A surface that sets greasy side chains among polar and charged ones poses a chemical problem: a binder must cover the former without stripping the latter of water and leaving them unpaired. Such a site, spread over helix, strands and loops, lies on a bacterial putative Se/S carrier protein-like domain-containing protein. The binder is a nanobody, numbered sequentially along its chain rather than by an antibody scheme. Every structure and binding effect here is computed, and none is measured.

Target sequence: MSYKLLTFKSVNYAMAAEKKTKDLGTRLITLPSWVTSDCGFGLKVGENLEAVLKILSRENIEGIYDLK

Starting nanobody: EVQLVESGGGLVQPGGSLRLSCAASGFTFSGSMDAWFRQAPGKEREGVSGIFTSTGRTYYADSVKGRFTISSDNAKNTVYLQMNSLRPEDTAVYYCARFELRPRGGKTSTVEIYWGKGTLVTVSS

Each mutant is compared with the parent sequence, the best design so far. Substitutions are always in the nanobody, which starts without a reliable modelled pose.

## Position 108

The first substitution is Thr108 to Leu in CDR3, where no contacts can yet be assigned. The mutant ranks lower. It also lacks a dependable pose, so contacts cannot explain the drop.

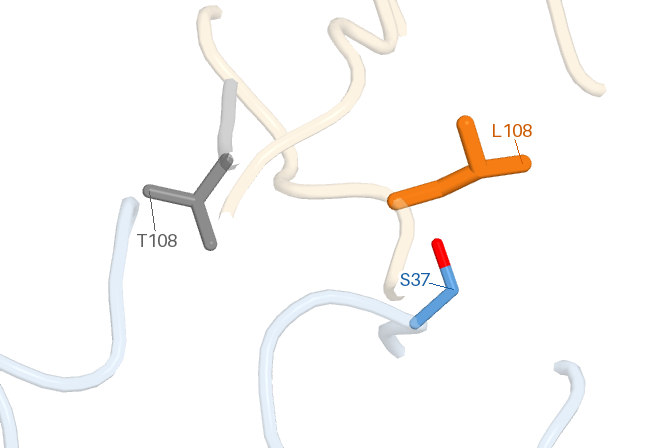
Thr108 to Leu near target Ser37, with the old binder laid onto the new pose; in close-ups the old side chain is gray, the new one orange and target residues blue. Here and below, any dashes link polar atoms that lie close in one sampled model; only those that persist from model to model count as bonds in the text.

## Position 101

Leu101 to Ile moves a branch closer to the CDR3 backbone, again at a residue with no known partners. This ranks lower than the parent sequence. The pose stays uncertain, as does the cause.

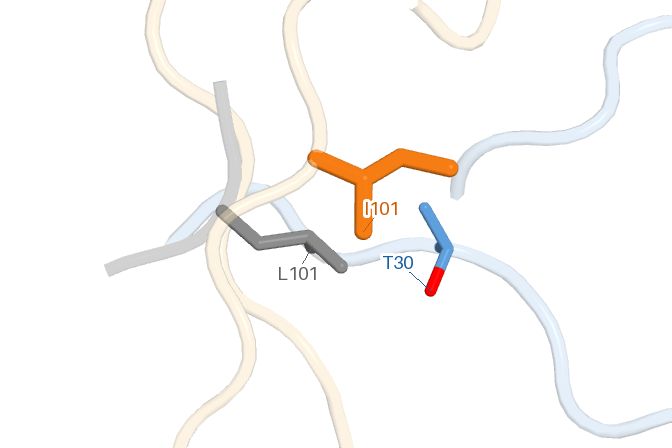
Leu101 to Ile beside target Thr30.

## Positions 59, 107 and 110

Tyr59 to Phe in CDR2 comes with Lys107 to Thr and Thr110 to Val in CDR3. None of the old residues has established contacts.

The mutant ranks higher and becomes the parent sequence, now with a credible pose. Phe59 rests on target Val11, while Thr107 lies against target Ile29 and hydrogen-bonds to Lys44. Val110 meets target Leu28 and Phe41 and forms a backbone hydrogen bond with Leu28. Shedding hydroxyls near nonpolar groups and a positive charge near a lysine could both help, but no substitution can be credited alone.

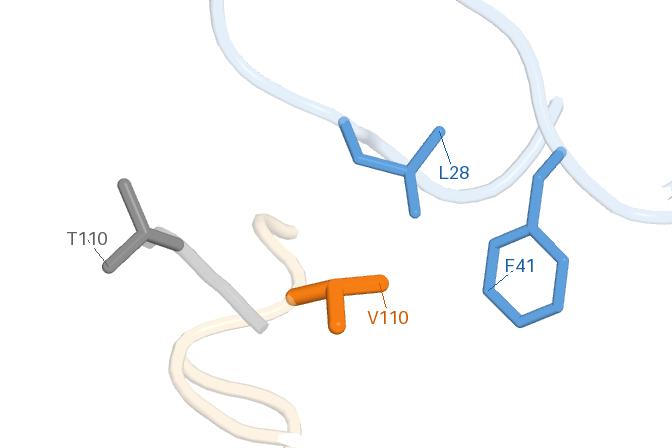
Thr110 to Val with target Leu28 and Phe41, the old binder laid onto the new pose.

## Positions 101, 108 and 113

This CDR3 mutant combines Leu101 to Ser, Thr108 to His and Ile113 to Phe. Leu101 and Thr108 both lean on target Thr30, Thr108 also bonding to it backbone to backbone, and Ile113 grazes target Met15.

It ranks far lower, and the pose becomes unreliable. Lost packing at 101 or crowding by the new rings may be responsible.

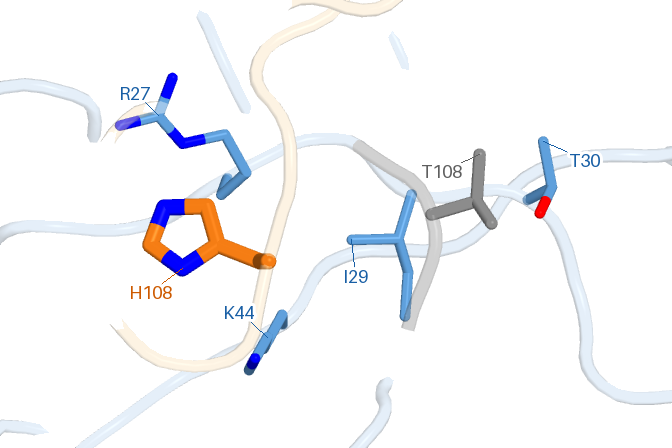
Thr108 to His, laid onto the parent's pose, with target Arg27, Ile29, Thr30 and Lys44.

## Positions 104, 108 and 109

Arg104 to Ser, Thr108 to Leu and Ser109 to Asp arrive together in CDR3. Arg104 sits near the like-charged target Arg27, Ser109 touches that arginine, and Thr108 engages target Thr30.

The ranking is essentially unchanged, so the parent sequence stays. Asp109 forms a salt bridge with target Lys44 and contacts Arg27 and Ile29; Ser104 skims Lys44, and Val110 reaches Ile29. However, Leu108 keeps only its backbone bond to Thr30, nanobody Phe99 leaves target Met15, and nanobody Arg102 approaches Arg27. Gains and losses may cancel.

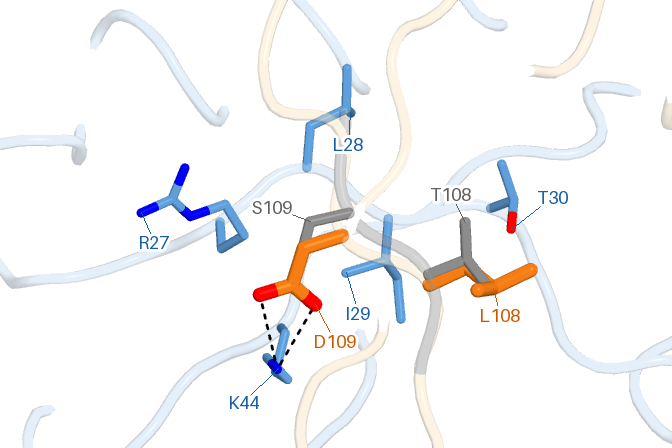
Ser109 to Asp and Thr108 to Leu, with target Arg27, Leu28, Ile29, Thr30 and Lys44.

## Position 109

Ser109 to Glu alters just the residue lying against target Arg27. The mutant ranks higher and is carried forward. Glu109 keeps that contact, adds Ile29 and makes a salt bridge with target Lys44. An acid probably suits this basic patch, with its methylene groups covering the nonpolar neighbour.

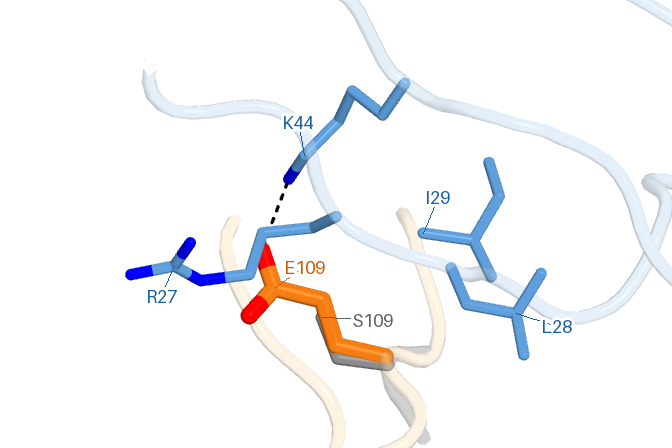
Ser109 to Glu among target Arg27, Leu28, Ile29 and Lys44.

## Position 33

In CDR1, Met33 to Val shortens a side chain that rests on target Phe41. Ranking higher, this mutant becomes the parent sequence.

Val33 still touches Phe41. Nanobody Phe59 now lies on target Cys39 and Gly40, while Thr108 loses its packing against target Thr30. A compact, less flexible residue may let the surfaces settle together better.

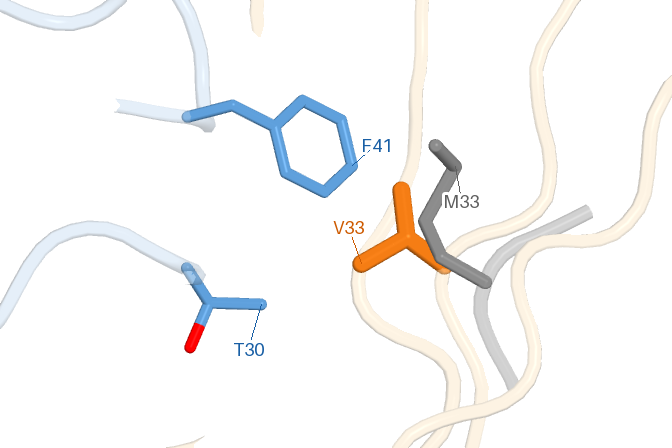
Met33 to Val near target Thr30 and Phe41.

## Position 99

Phe99 to Trp enlarges the CDR3 ring that contacts target Met15 and Phe41. The result ranks lower. Trp99 retains both partners and also reaches Val11, so extra contact is no guarantee of better predicted binding. The indole may fit this space awkwardly.

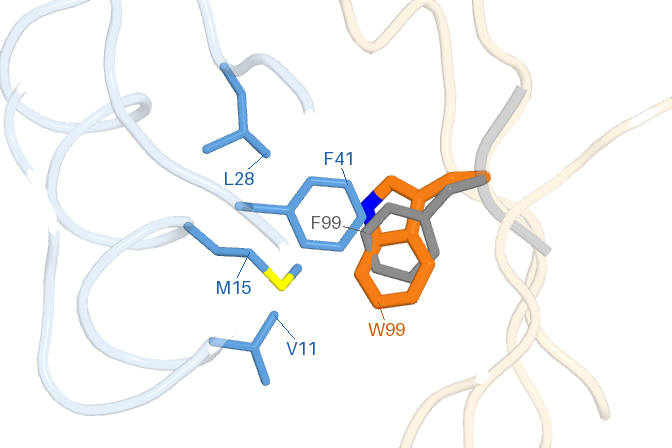
Phe99 to Trp among target Val11, Met15, Leu28 and Phe41.

## Position 59

Phe59 to Leu removes the CDR2 ring covering target Cys39 and Gly40. The mutant ranks about level and is not kept. Leu59 holds only Gly40, while nanobody Phe99 gains target Val11. An aromatic ring seems dispensable here.

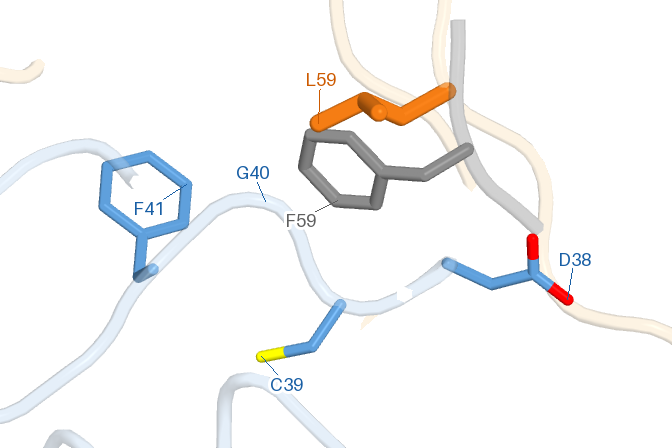
Phe59 to Leu beside target Asp38, Cys39, Gly40 and Phe41.

## Position 104

Arg104 to Tyr replaces a CDR3 residue that now only brushes target Lys44. The ranking hardly moves, leaving the parent sequence in place. Tyrosine makes the same glancing contact, suggesting that this position is peripheral.

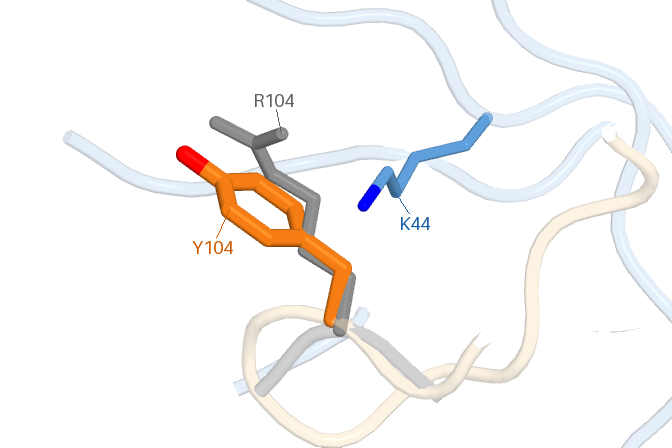
Arg104 to Tyr near target Lys44.

## Position 99 again

Phe99 to Ser puts a small polar group where the ring meets target Met15 and Phe41. This mutant ranks far lower, with no trustworthy pose. Serine probably leaves a hydrophobic gap; taken with tryptophan, it suggests that phenylalanine is about the size this space needs.

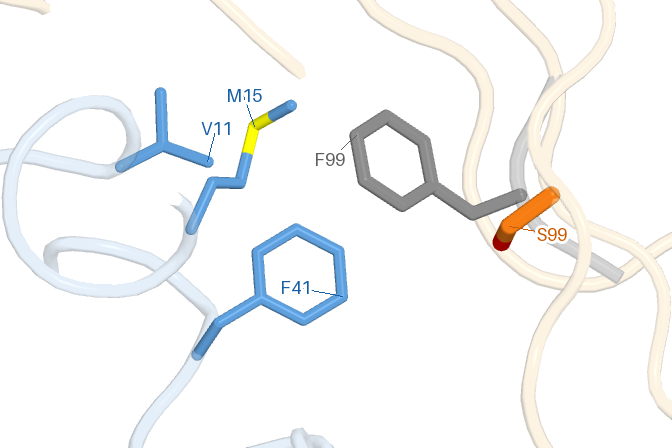
Phe99 to Ser, laid onto the parent's pose, with target Val11, Met15 and Phe41.

## Position 105

Gly105 to Gln adds a side chain at a CDR3 position with no lasting target contact. It ranks alongside the parent sequence and is set aside. Gln105 hydrogen-bonds to target Tyr3, but such a bond may merely replace one made to water.

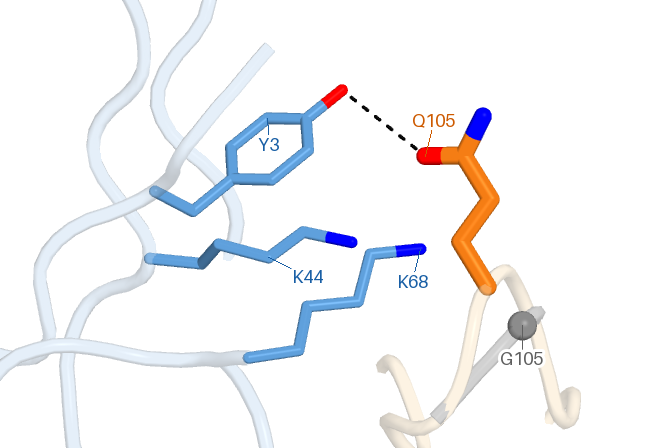
Gly105 to Gln with target Tyr3, Lys44 and Lys68.

## Position 109 again

Glu109 to Trp replaces the acid that pairs with target Lys44 and touches Arg27 and Ile29. The mutant ranks far lower, and its pose is no longer dependable. Tryptophan cannot make the salt bridge, and since uncharged serine did allow a pose, bulk probably contributes too.

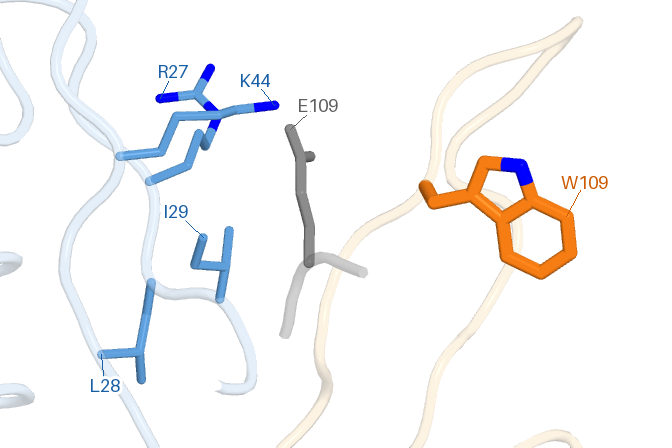
Glu109 to Trp, laid onto the parent's pose, with target Arg27, Leu28, Ile29 and Lys44.

## Positions 55, 104 and 105

Thr55 to Asn in CDR2 joins Arg104 to Tyr and Gly105 to Gln. Of the old residues, only Arg104 touches the target, lightly, at Lys44.

No clear change in rank follows, and the parent sequence stands. Asn55 finds no steady partner, while Tyr104 and Gln105 just graze target Lys44 and Tyr3, respectively. All appear marginal to the interface.

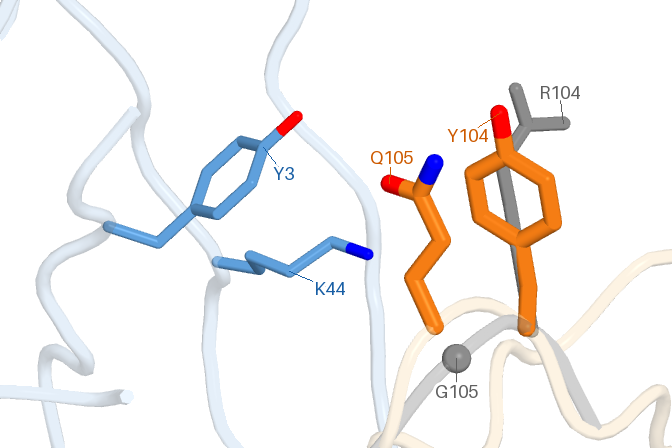
Arg104 to Tyr and Gly105 to Gln near target Tyr3 and Lys44.

## Position 31

Gly31 to Asn changes a CDR1 residue with no persistent target contact. The mutant ranks about the same and is not adopted. Asn31 also stays clear of the target, which likely explains the indifference.

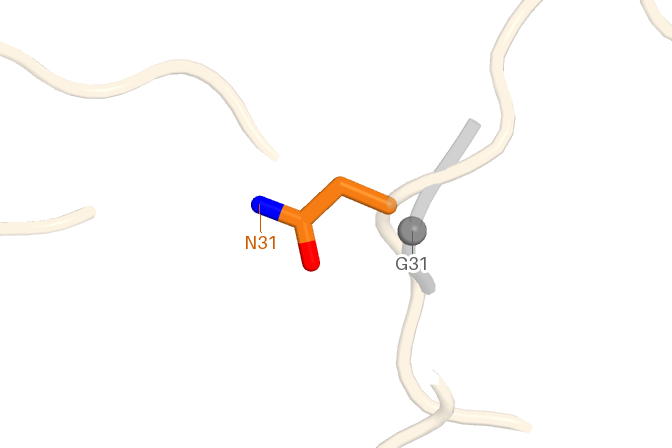
Gly31 to Asn, with no target residue close enough to draw.

## Positions 59, 109 and 110

Phe59 to Tyr, Glu109 to Ser and Val110 to Gly are made together. Phe59 covers target Cys39 and Gly40; Glu109 engages target Arg27, Ile29 and Lys44; Val110 contacts target Leu28 and Phe41, with a backbone bond to Leu28.

The combination ranks far lower and has no reliable pose. It removes the salt bridge and valine's nonpolar surface while restoring a hydroxyl at 59, and their separate costs are unknown.

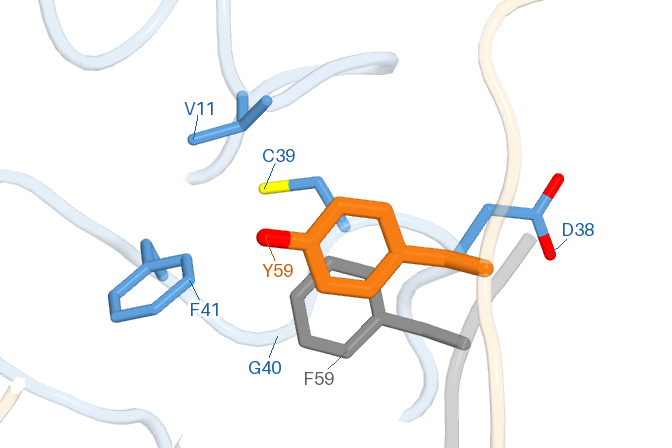
Phe59 to Tyr with target Val11, Asp38, Cys39, Gly40 and Phe41.

## What this target wants

The best design carries Met33 to Val, Tyr59 to Phe, Lys107 to Thr, Ser109 to Glu and Thr110 to Val. It ranks far higher than the start, and its interface is predicted with confidence.

Final nanobody: EVQLVESGGGLVQPGGSLRLSCAASGFTFSGSVDAWFRQAPGKEREGVSGIFTSTGRTFYADSVKGRFTISSDNAKNTVYLQMNSLRPEDTAVYYCARFELRPRGGTTEVVEIYWGKGTLVTVSS

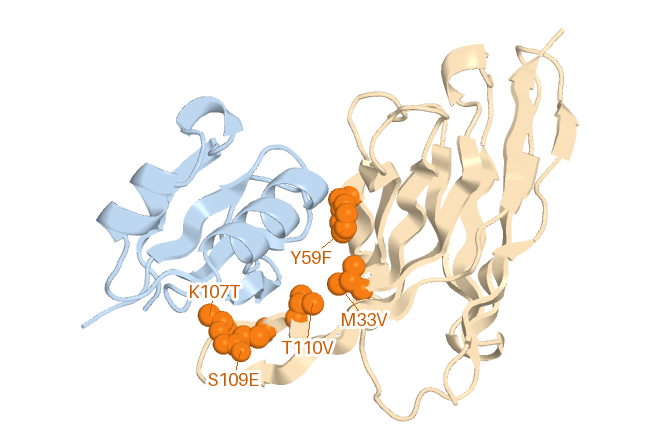
The final complex, with the target pale blue, the nanobody pale orange and side chains that differ from the start as orange spheres.

The predictions favor a CDR3 that runs along a target strand, with the backbones of nanobody Thr108 and Val110 bonded to target Thr30 and Leu28. Beside it, target Lys44 is best served by glutamate at 109, with Thr107 adding a hydrogen bond.

They also favor well-sized nonpolar residues: Phe99 on target Met15 and Phe41, compact Val33 and Val110 on Phe41, and phenylalanine or leucine at 59 over target Gly40. Nanobody Phe52 and Leu101 cover target Thr30, and Ile113 meets Met15. The framework contributes as well, though untested by substitution: Phe37 lies on target Val11 and Met15, Trp115 on Met15, and Arg45 and Gly47 make backbone hydrogen bonds to target Asn12.

The predictions argue against tryptophan at 99 or 109 and serine at 99, and show little gain from the changes tried at 31, 55, 104 and 105.